Biochemist: The target is a bacterial histidinol-phosphatase: MINPKSDGHVHTRLCHHATGEMEEYVVAAIAKELEELIFLEHLECGIRYREATWLTEDDFAAYHCEGQRLQQVYGDRLRIGLGVEVGYNPRQAAEIIEFLQRYTWDRVGISFHYYEIDGHHYNVVSRRKANLDPLGKQGVERVISDYFATLLEAVEVLPGTVLCHLDAVLRHHPEVHFAGAHRRQITEIFQAMLEKGMALEVNTSGFSHRGEQYPAREILEEAIALGVPLVAGSDAHRPSEVGRHFERLP

The starting nanobody, numbered sequentially, is: QVQLQESGGGLVQPGGSLRLSCAASGLTVFIHYMGWFRQAPGKEREFVAMIKRGSGSTDYADSVKGRFTISRDNGKNTVYLQMDSLKPEDTAVYYCAAGNGEYSTLTSESLYKSWGQGTQVTVSS

This is the structural model for those sequences.
Amino acid sequence: MINPKSDGHVHTRLCHHATGEMEEYVVAAIAKELEELIFLEHLECGIRYREATWLTEDDFAAYHCEGQRLQQVYGDRLRIGLGVEVGYNPRQAAEIIEFLQRYTWDRVGISFHYYEIDGHHYNVVSRRKANLDPLGKQGVERVISDYFATLLEAVEVLPGTVLCHLDAVLRHHPEVHFAGAHRRQITEIFQAMLEKGMALEVNTSGFSHRGEQYPAREILEEAIALGVPLVAGSDAHRPSEVGRHFERLP
Amino acid sequence: QVQLQESGGGLVQPGGSLRLSCAASGLTVFIHYMGWFRQAPGKEREFVAMIKRGSGSTDYADSVKGRFTISRDNGKNTVYLQMDSLKPEDTAVYYCAAGNGEYSTLTSESLYKSWGQGTQVTVSS
Repeated sequence: MINPKSDGHVHTRLCHHATGEMEEYVVAAIAKELEELIFLEHLECGIRYREATWLTEDDFAAYHCEGQRLQQVYGDRLRIGLGVEVGYNPRQAAEIIEFLQRYTWDRVGISFHYYEIDGHHYNVVSRRKANLDPLGKQGVERVISDYFATLLEAVEVLPGTVLCHLDAVLRHHPEVHFAGAHRRQITEIFQAMLEKGMALEVNTSGFSHRGEQYPAREILEEAIALGVPLVAGSDAHRPSEVGRHFERLP
Repeated sequence: QVQLQESGGGLVQPGGSLRLSCAASGLTVFIHYMGWFRQAPGKEREFVAMIKRGSGSTDYADSVKGRFTISRDNGKNTVYLQMDSLKPEDTAVYYCAAGNGEYSTLTSESLYKSWGQGTQVTVSS
């Protein structure tokens, strides 16, 4: 069953859109009486977007150095994991794997954040009209279908251990809904995850964004019925968000 | 794409010790945990011990707890099984195994997708 004492998805200021040093997250986790905290910082390769909100190679070197220090200092009180949230770019699969090979990871999270239109990328989880309008012009149903197809590919080709916020695609678009074909794609993803030993993240940031976790309850119930293991993540972007909404975990 | 190479097996008297090693090579990013299984003549292969590659968390079969210790090197690509207070019942082929994924219990051999060729351990007076 899901461990409510483990927050397996937090970010830090290193990703350029969160606040707080890694140590502040560790202190917050201890104060919340968590037993495990896993950092899951952003890796995006080959993305052509208006701003870089992910770690550079130098950022990852600093991340691992500080993370190892924290594991030594706080290891008696908190199990600290060093992970990565991979935003899959199918044009960069080999480059992503090559980068991942450089480090030992406690968790490799799989996401898909950036949809390509005519050589430019648009953030599929953004509320900005600059993202929503081009994505809407491609067709909401088509973008959702491509999103799930791309996640399936990522599960099949990357060394992922967790699938992050499965149904977050177009979460801020007023017309978002999942058709029967999308639900069949999700079932295929769960089947592929089972073959790979991957867990499904129950992401509590959804309670803040839309009033329920990612994934939605019906999808979560399907994963449970299929026997997909579950892990918890807050998707914290500031230390105060560590373990948020964990009282609402299934 | 992952290769596992065991070493350290042999013949030892009851009460003795052996240290098994297993080196992983290739695309080791696909390894999240490593472990040891064993198969005695005429028996099914059974779990012995495991270690998570990153965190170092371990688990042991009840039959070896307190006598066997699993550990890893600093590079985290080699695991060791220190076997102390050996008994004739420990006689088996010992297999190194590796897997990827997030499971709460890692004692089923079906969770390990890569396997070594095995090394014989014989405990005989």

Structural biologist: All the structures and outcomes here are computed predictions, untested by experiment.

Biochemist: How does G101A, in the binder's CDR3, affect the thermodynamic favourability of binding?

Structural biologist: It is predicted to go up. Glycine only grazes target T161, K196 and G197, whereas alanine rests against G197. That packing apparently outweighs the loss of hydrogen bonds from binder H32 and E102 to target D106 and T161. This mutant becomes the reference, the design that new edits build on and are compared with.

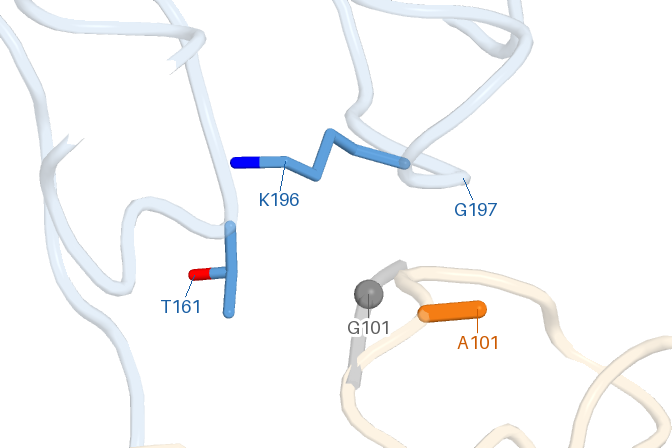
G101A beside target T161, K196 and G197, with the old side chain gray, the new one orange and target residues blue. Only one of the repeated predictions is pictured each time, with dashes for its possible hydrogen bonds; the discussion ignores those that don't recur across predictions.

Biochemist: Would T28I, in CDR1, hurt how this binder sticks?

Structural biologist: Yes, it's predicted to hurt. Threonine hydrogen-bonds to target Q101 through both side chain and backbone. Isoleucine, lacking a hydroxyl, merely brushes Q101, and binder V29 loses its backbone bond there too.

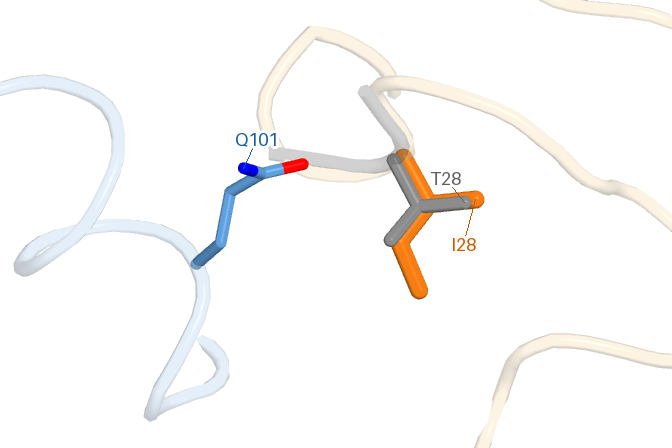
T28I beside target Q101.

Biochemist: Would ordering L27D give me a better binder?

Structural biologist: No, a far worse one, by prediction. This CDR1 leucine only skims target I97 and Q101, yet with aspartate the binder cannot be placed reliably. Perhaps leucine supports the loop's shape in a way a charged residue cannot.

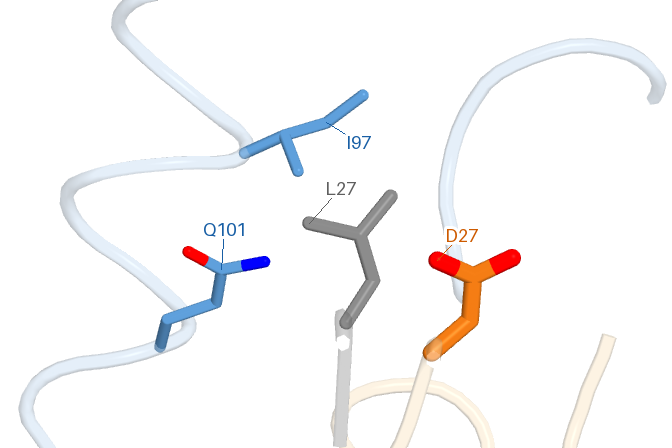
L27D near target I97 and Q101.

Biochemist: Would R53W/N100L/Y103L outcompete the reference for the target?

Structural biologist: No, it is expected to lose badly. In the reference, CDR2's R53 grazes target T104, while in CDR3, N100 skims the target loop around G160 and Y103 lies against target G197 and P229. The mutant has no dependable pose, and no single edit can be blamed.

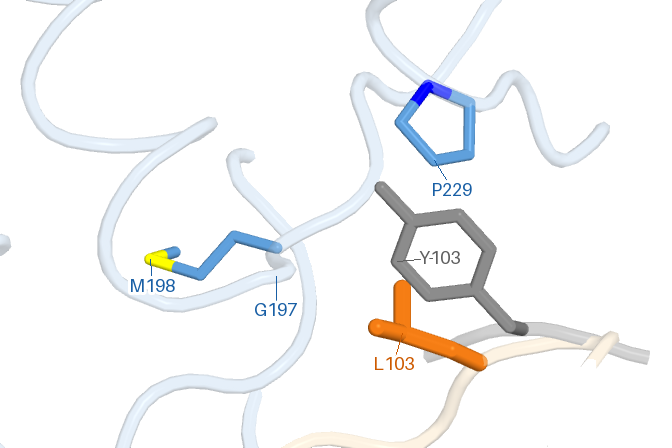
Y103L overlaid on the reference pose, with target G197, M198 and P229.

Biochemist: Is L27P expected to enhance or reduce affinity?

Structural biologist: It's expected to reduce it sharply. Proline gives up leucine's light target contacts, and binder T28 and V29 lose their hydrogen bonds to target Q101. Its ring probably forces CDR1 into an unsuitable shape.

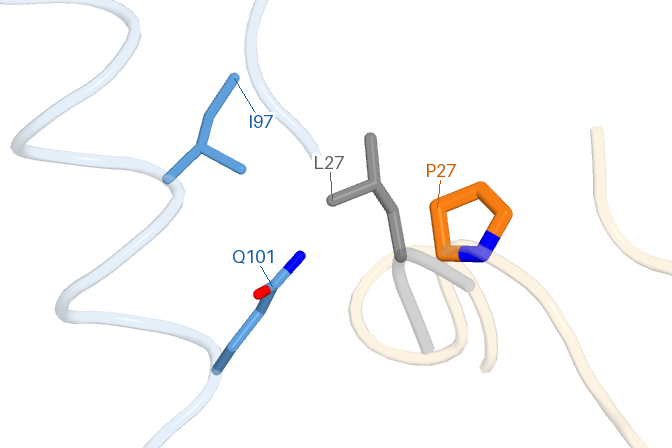
L27P near target I97 and Q101.

Biochemist: Any binding penalty from T28D?

Structural biologist: Yes, a large predicted penalty. Threonine's hydrogen bonds to target Q101 give way to an uncertain placement. Since isoleucine also loses, the site seems to favor a small, neutral hydrogen-bonding side chain.

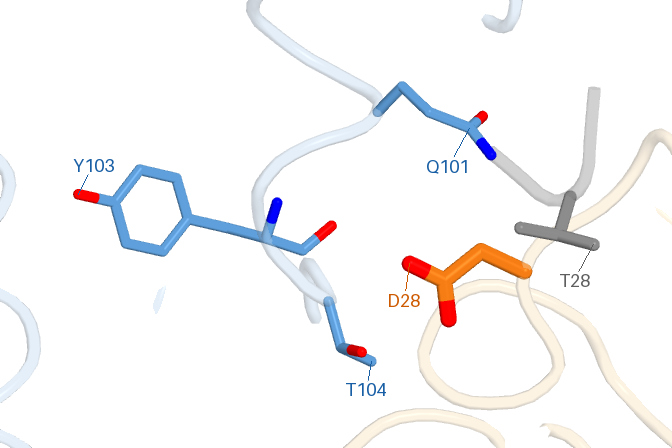
T28D overlaid on the reference pose, with target Q101, Y103 and T104.

Biochemist: What does N100Y do to the favourability of binding?

Structural biologist: It drops steeply in the prediction. Asparagine lightly touches target P159, G160, T161 and K196, and with tyrosine no clear binding mode emerges. The ring may be too bulky so near that loop.

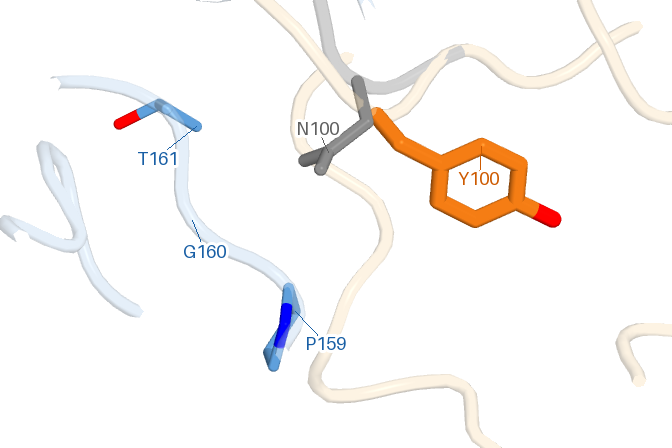
N100Y overlaid on the reference pose, with target P159, G160 and T161.

Biochemist: Would G54N, in CDR2, hurt binding?

Structural biologist: Yes, it's predicted to hurt a lot. Glycine hardly reaches target T104 and D106. Asparagine packs against T104 and hydrogen-bonds to it, and binder E102 regains its bond to target T161. These gains don't explain the loss.

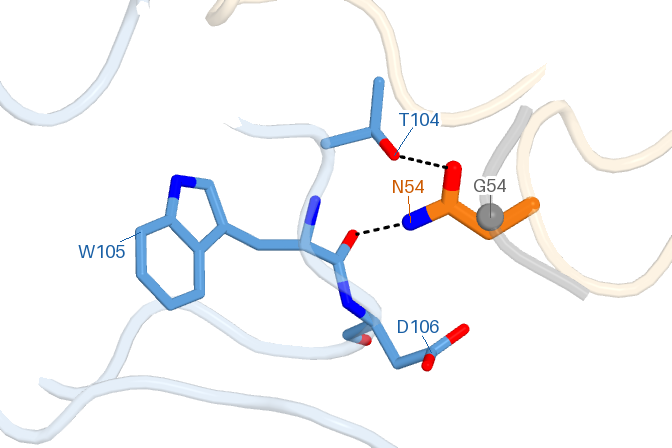
G54N beside target T104, W105 and D106.

Biochemist: Would I get a better binder by ordering L27I/T28D/H32F?

Structural biologist: No, the prediction is much worse, with no trustworthy pose. Besides changing L27, this replaces T28, which bonds to target Q101, and CDR1's H32, which bonds to the target W105 backbone and rests on T161. T28D is very damaging alone and could suffice.

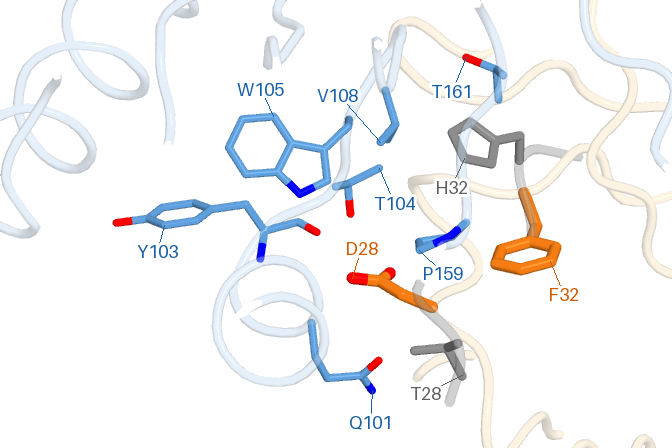
H32F and T28D overlaid on the reference pose, with target residues including Q101, W105 and T161.

Biochemist: Would G26V/G54F/N100H outcompete the reference?

Structural biologist: No, it's predicted to lose heavily. CDR1's G26 makes a backbone hydrogen bond to target Q101, while binder G54 and N100 touch the target only lightly. Each edit adds bulk, so crowding is plausible, but the mutant's placement is too uncertain to tell.

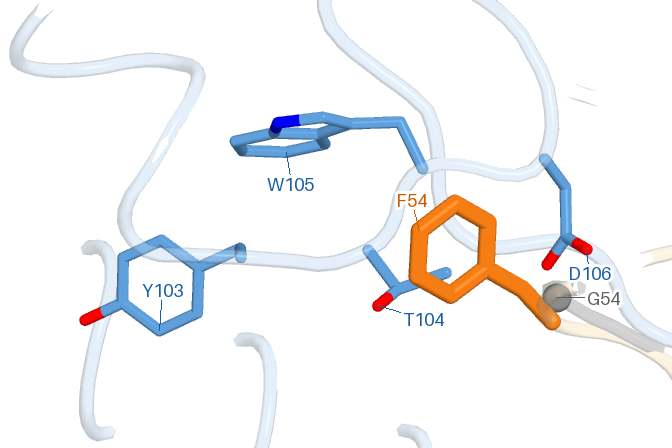
G54F overlaid on the reference pose, with target Y103, T104, W105 and D106.

Biochemist: Should Y33F/G54S/Y103R be affinity-enhancing or affinity-reducing?

Structural biologist: It's expected to be enhancing. Where glycine made little contact, S54 nestles against target T104, W105 and D106 and hydrogen-bonds to D106. Binder R53 now leans on T104 too. R103 keeps tyrosine's packing against target G197 and P229 and adds a hydrogen bond to the G197 backbone. CDR1 position 33 has no consistent contact before or after. The new bonds may explain the gain, though no edit is isolated. All three carry forward with G101A as the new reference.

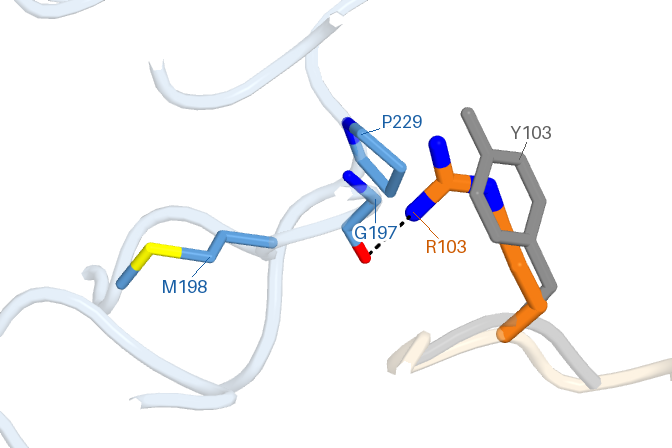
Y103R beside target G197, M198 and P229.

Biochemist: Does H32Y carry a binding penalty?

Structural biologist: Yes, a heavy one is predicted. Histidine now only grazes target W105, and tyrosine brushes W105, D106 and T161. Binder E102 and K113 gain hydrogen bonds to target T161 and E195, but binder R53, S54 and R103 lose packing against target T104, W105 and G197, respectively. The larger ring may shift how the binder sits.

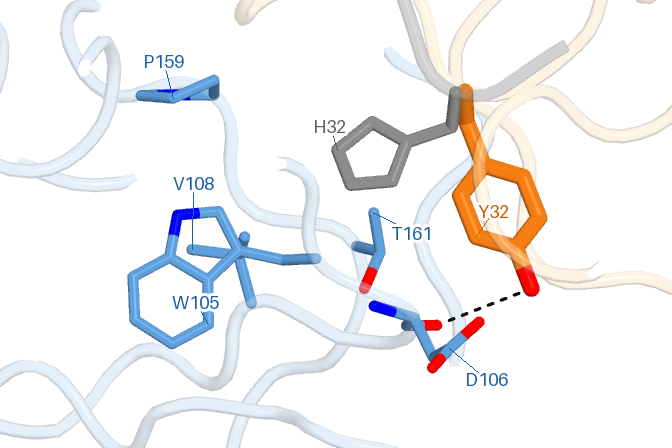
H32Y among target W105, D106, V108, P159 and T161.

Biochemist: How is the favourability of binding affected by R103P?

Structural biologist: It is computed to go down. Proline scarcely reaches target G197, giving up arginine's hydrogen bond and its packing against G197 and P229. Its short ring, with no hydrogen-bond donor, is the likely reason.

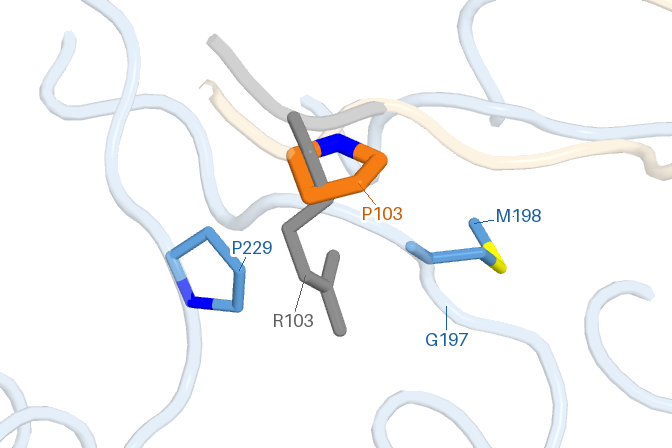
R103P beside target G197, M198 and P229.

Biochemist: Would L27P/S54D/R103K hurt how it sticks?

Structural biologist: Yes, it's predicted to hurt severely, leaving no reliable pose. L27P is already damaging alone. Aspartate would also put a negative charge where serine bonds to the acidic target D106, and lysine might not reproduce arginine's bond to target G197, but neither effect is isolated.

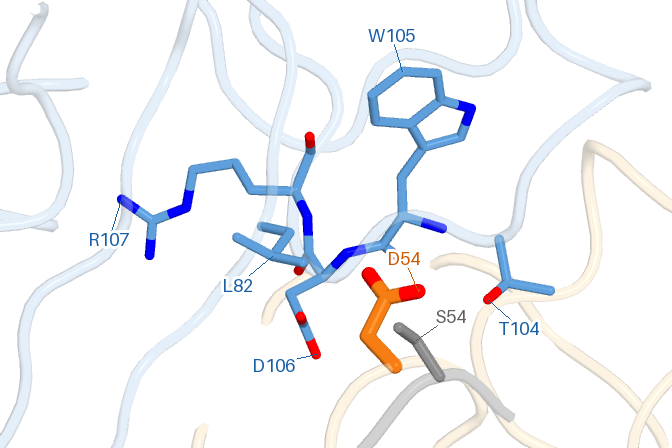
S54D overlaid on the reference pose, with target residues including T104, W105 and D106.

Biochemist: Would ordering E102V improve on what I have now?

Structural biologist: No, expect a far worse binder. This CDR3 glutamate forms a salt bridge with target R107, lies against T161, V162 and A199, and bonds backbone to backbone with G197. Valine is short and uncharged, so it cannot form that bridge, which may be why no convincing complex emerges.

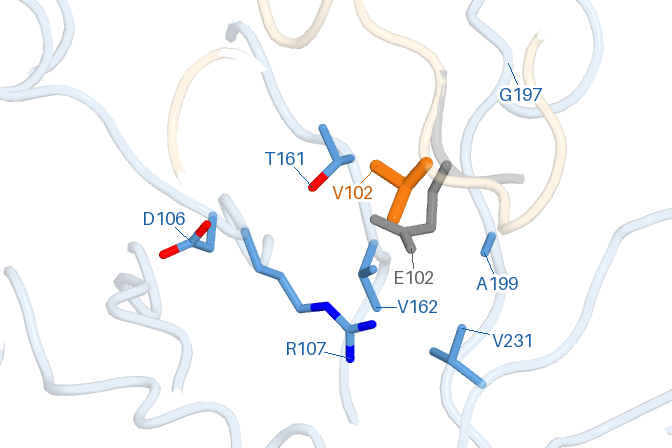
E102V overlaid on the reference pose, with target residues including R107, T161, V162 and A199.

Biochemist: Would E102D beat the reference to the target?

Structural biologist: No, it's predicted to lose. Aspartate keeps the salt bridge, the backbone bond and the packing against target T161 and V162, but no longer rests on A199. It is one methylene shorter, suggesting that reach matters as well as charge.

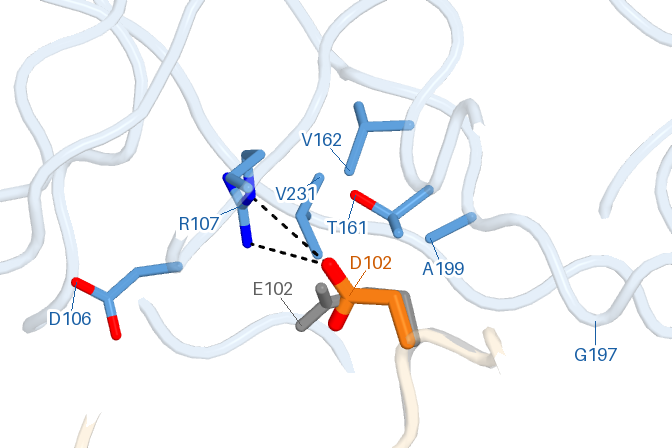
E102D among target residues including R107, T161, V162 and A199.

Biochemist: Is S55R/N100F/R103Y expected to raise or lower affinity?

Structural biologist: It's expected to lower it greatly. In the reference, CDR2's S55 grazes target D106, binder N100 now hydrogen-bonds to the backbone of target P159 and G160, and binder R103 to that of G197. The mutant's pose is unresolved. Phenylalanine cannot make asparagine's side-chain bonds, and recalls N100Y, but the other edits may contribute.

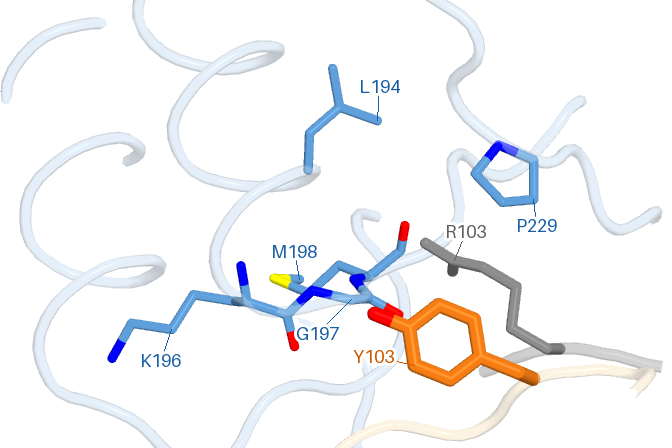
R103Y overlaid on the reference pose, with target residues including G197, M198 and P229.

Biochemist: Which design is best overall?

Structural biologist: Y33F/G54S/G101A/Y103R, which is predicted to bind far better than the start: QVQLQESGGGLVQPGGSLRLSCAASGLTVFIHFMGWFRQAPGKEREFVAMIKRSSGSTDYADSVKGRFTISRDNGKNTVYLQMDSLKPEDTAVYYCAAGNAERSTLTSESLYKSWGQGTQVTVSS

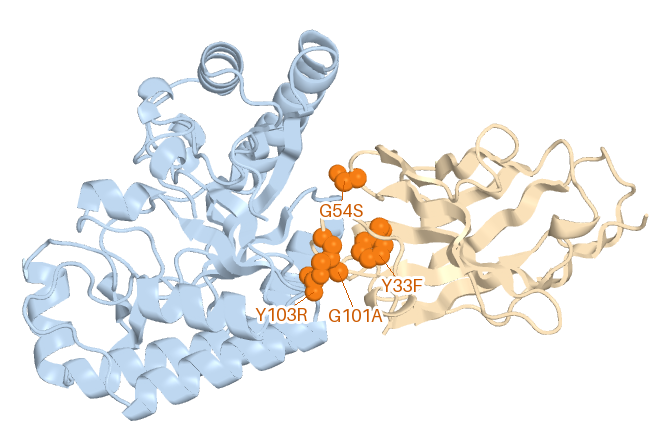
The final complex, with the target pale blue, the binder pale orange and the side chains of Y33F/G54S/G101A/Y103R as orange spheres.

Biochemist: So what does this target want from a binder?

Structural biologist: The predictions favor a CDR1 that hydrogen-bonds to target Q101 through G26, T28 and V29, with hydrophobic V29 and F30 against the patch around target P159. Leucine is preferred at binder position 27, despite its slight contact. In CDR2, the best design has a small hydroxyl side chain, S54, bonding to target D106, with R53 against target T104.

In CDR3, they favor asparagine at 100 for the target's loop backbone, alanine at 101 against target G197, and glutamate at 102 to reach both target R107 and A199. Position 103 appears to suit a long hydrogen-bond donor, although R103, like S54, improves the design only as part of a combined mutant.

They argue against proline at binder positions 27 or 103, aspartate at 27 or 28, losing the T28 hydroxyl, and shortening or neutralising E102. Every mutant with a larger ring at 32, a residue bigger than serine at 54, or a replacement for N100 also fares far worse, so light contact need not mean room to grow.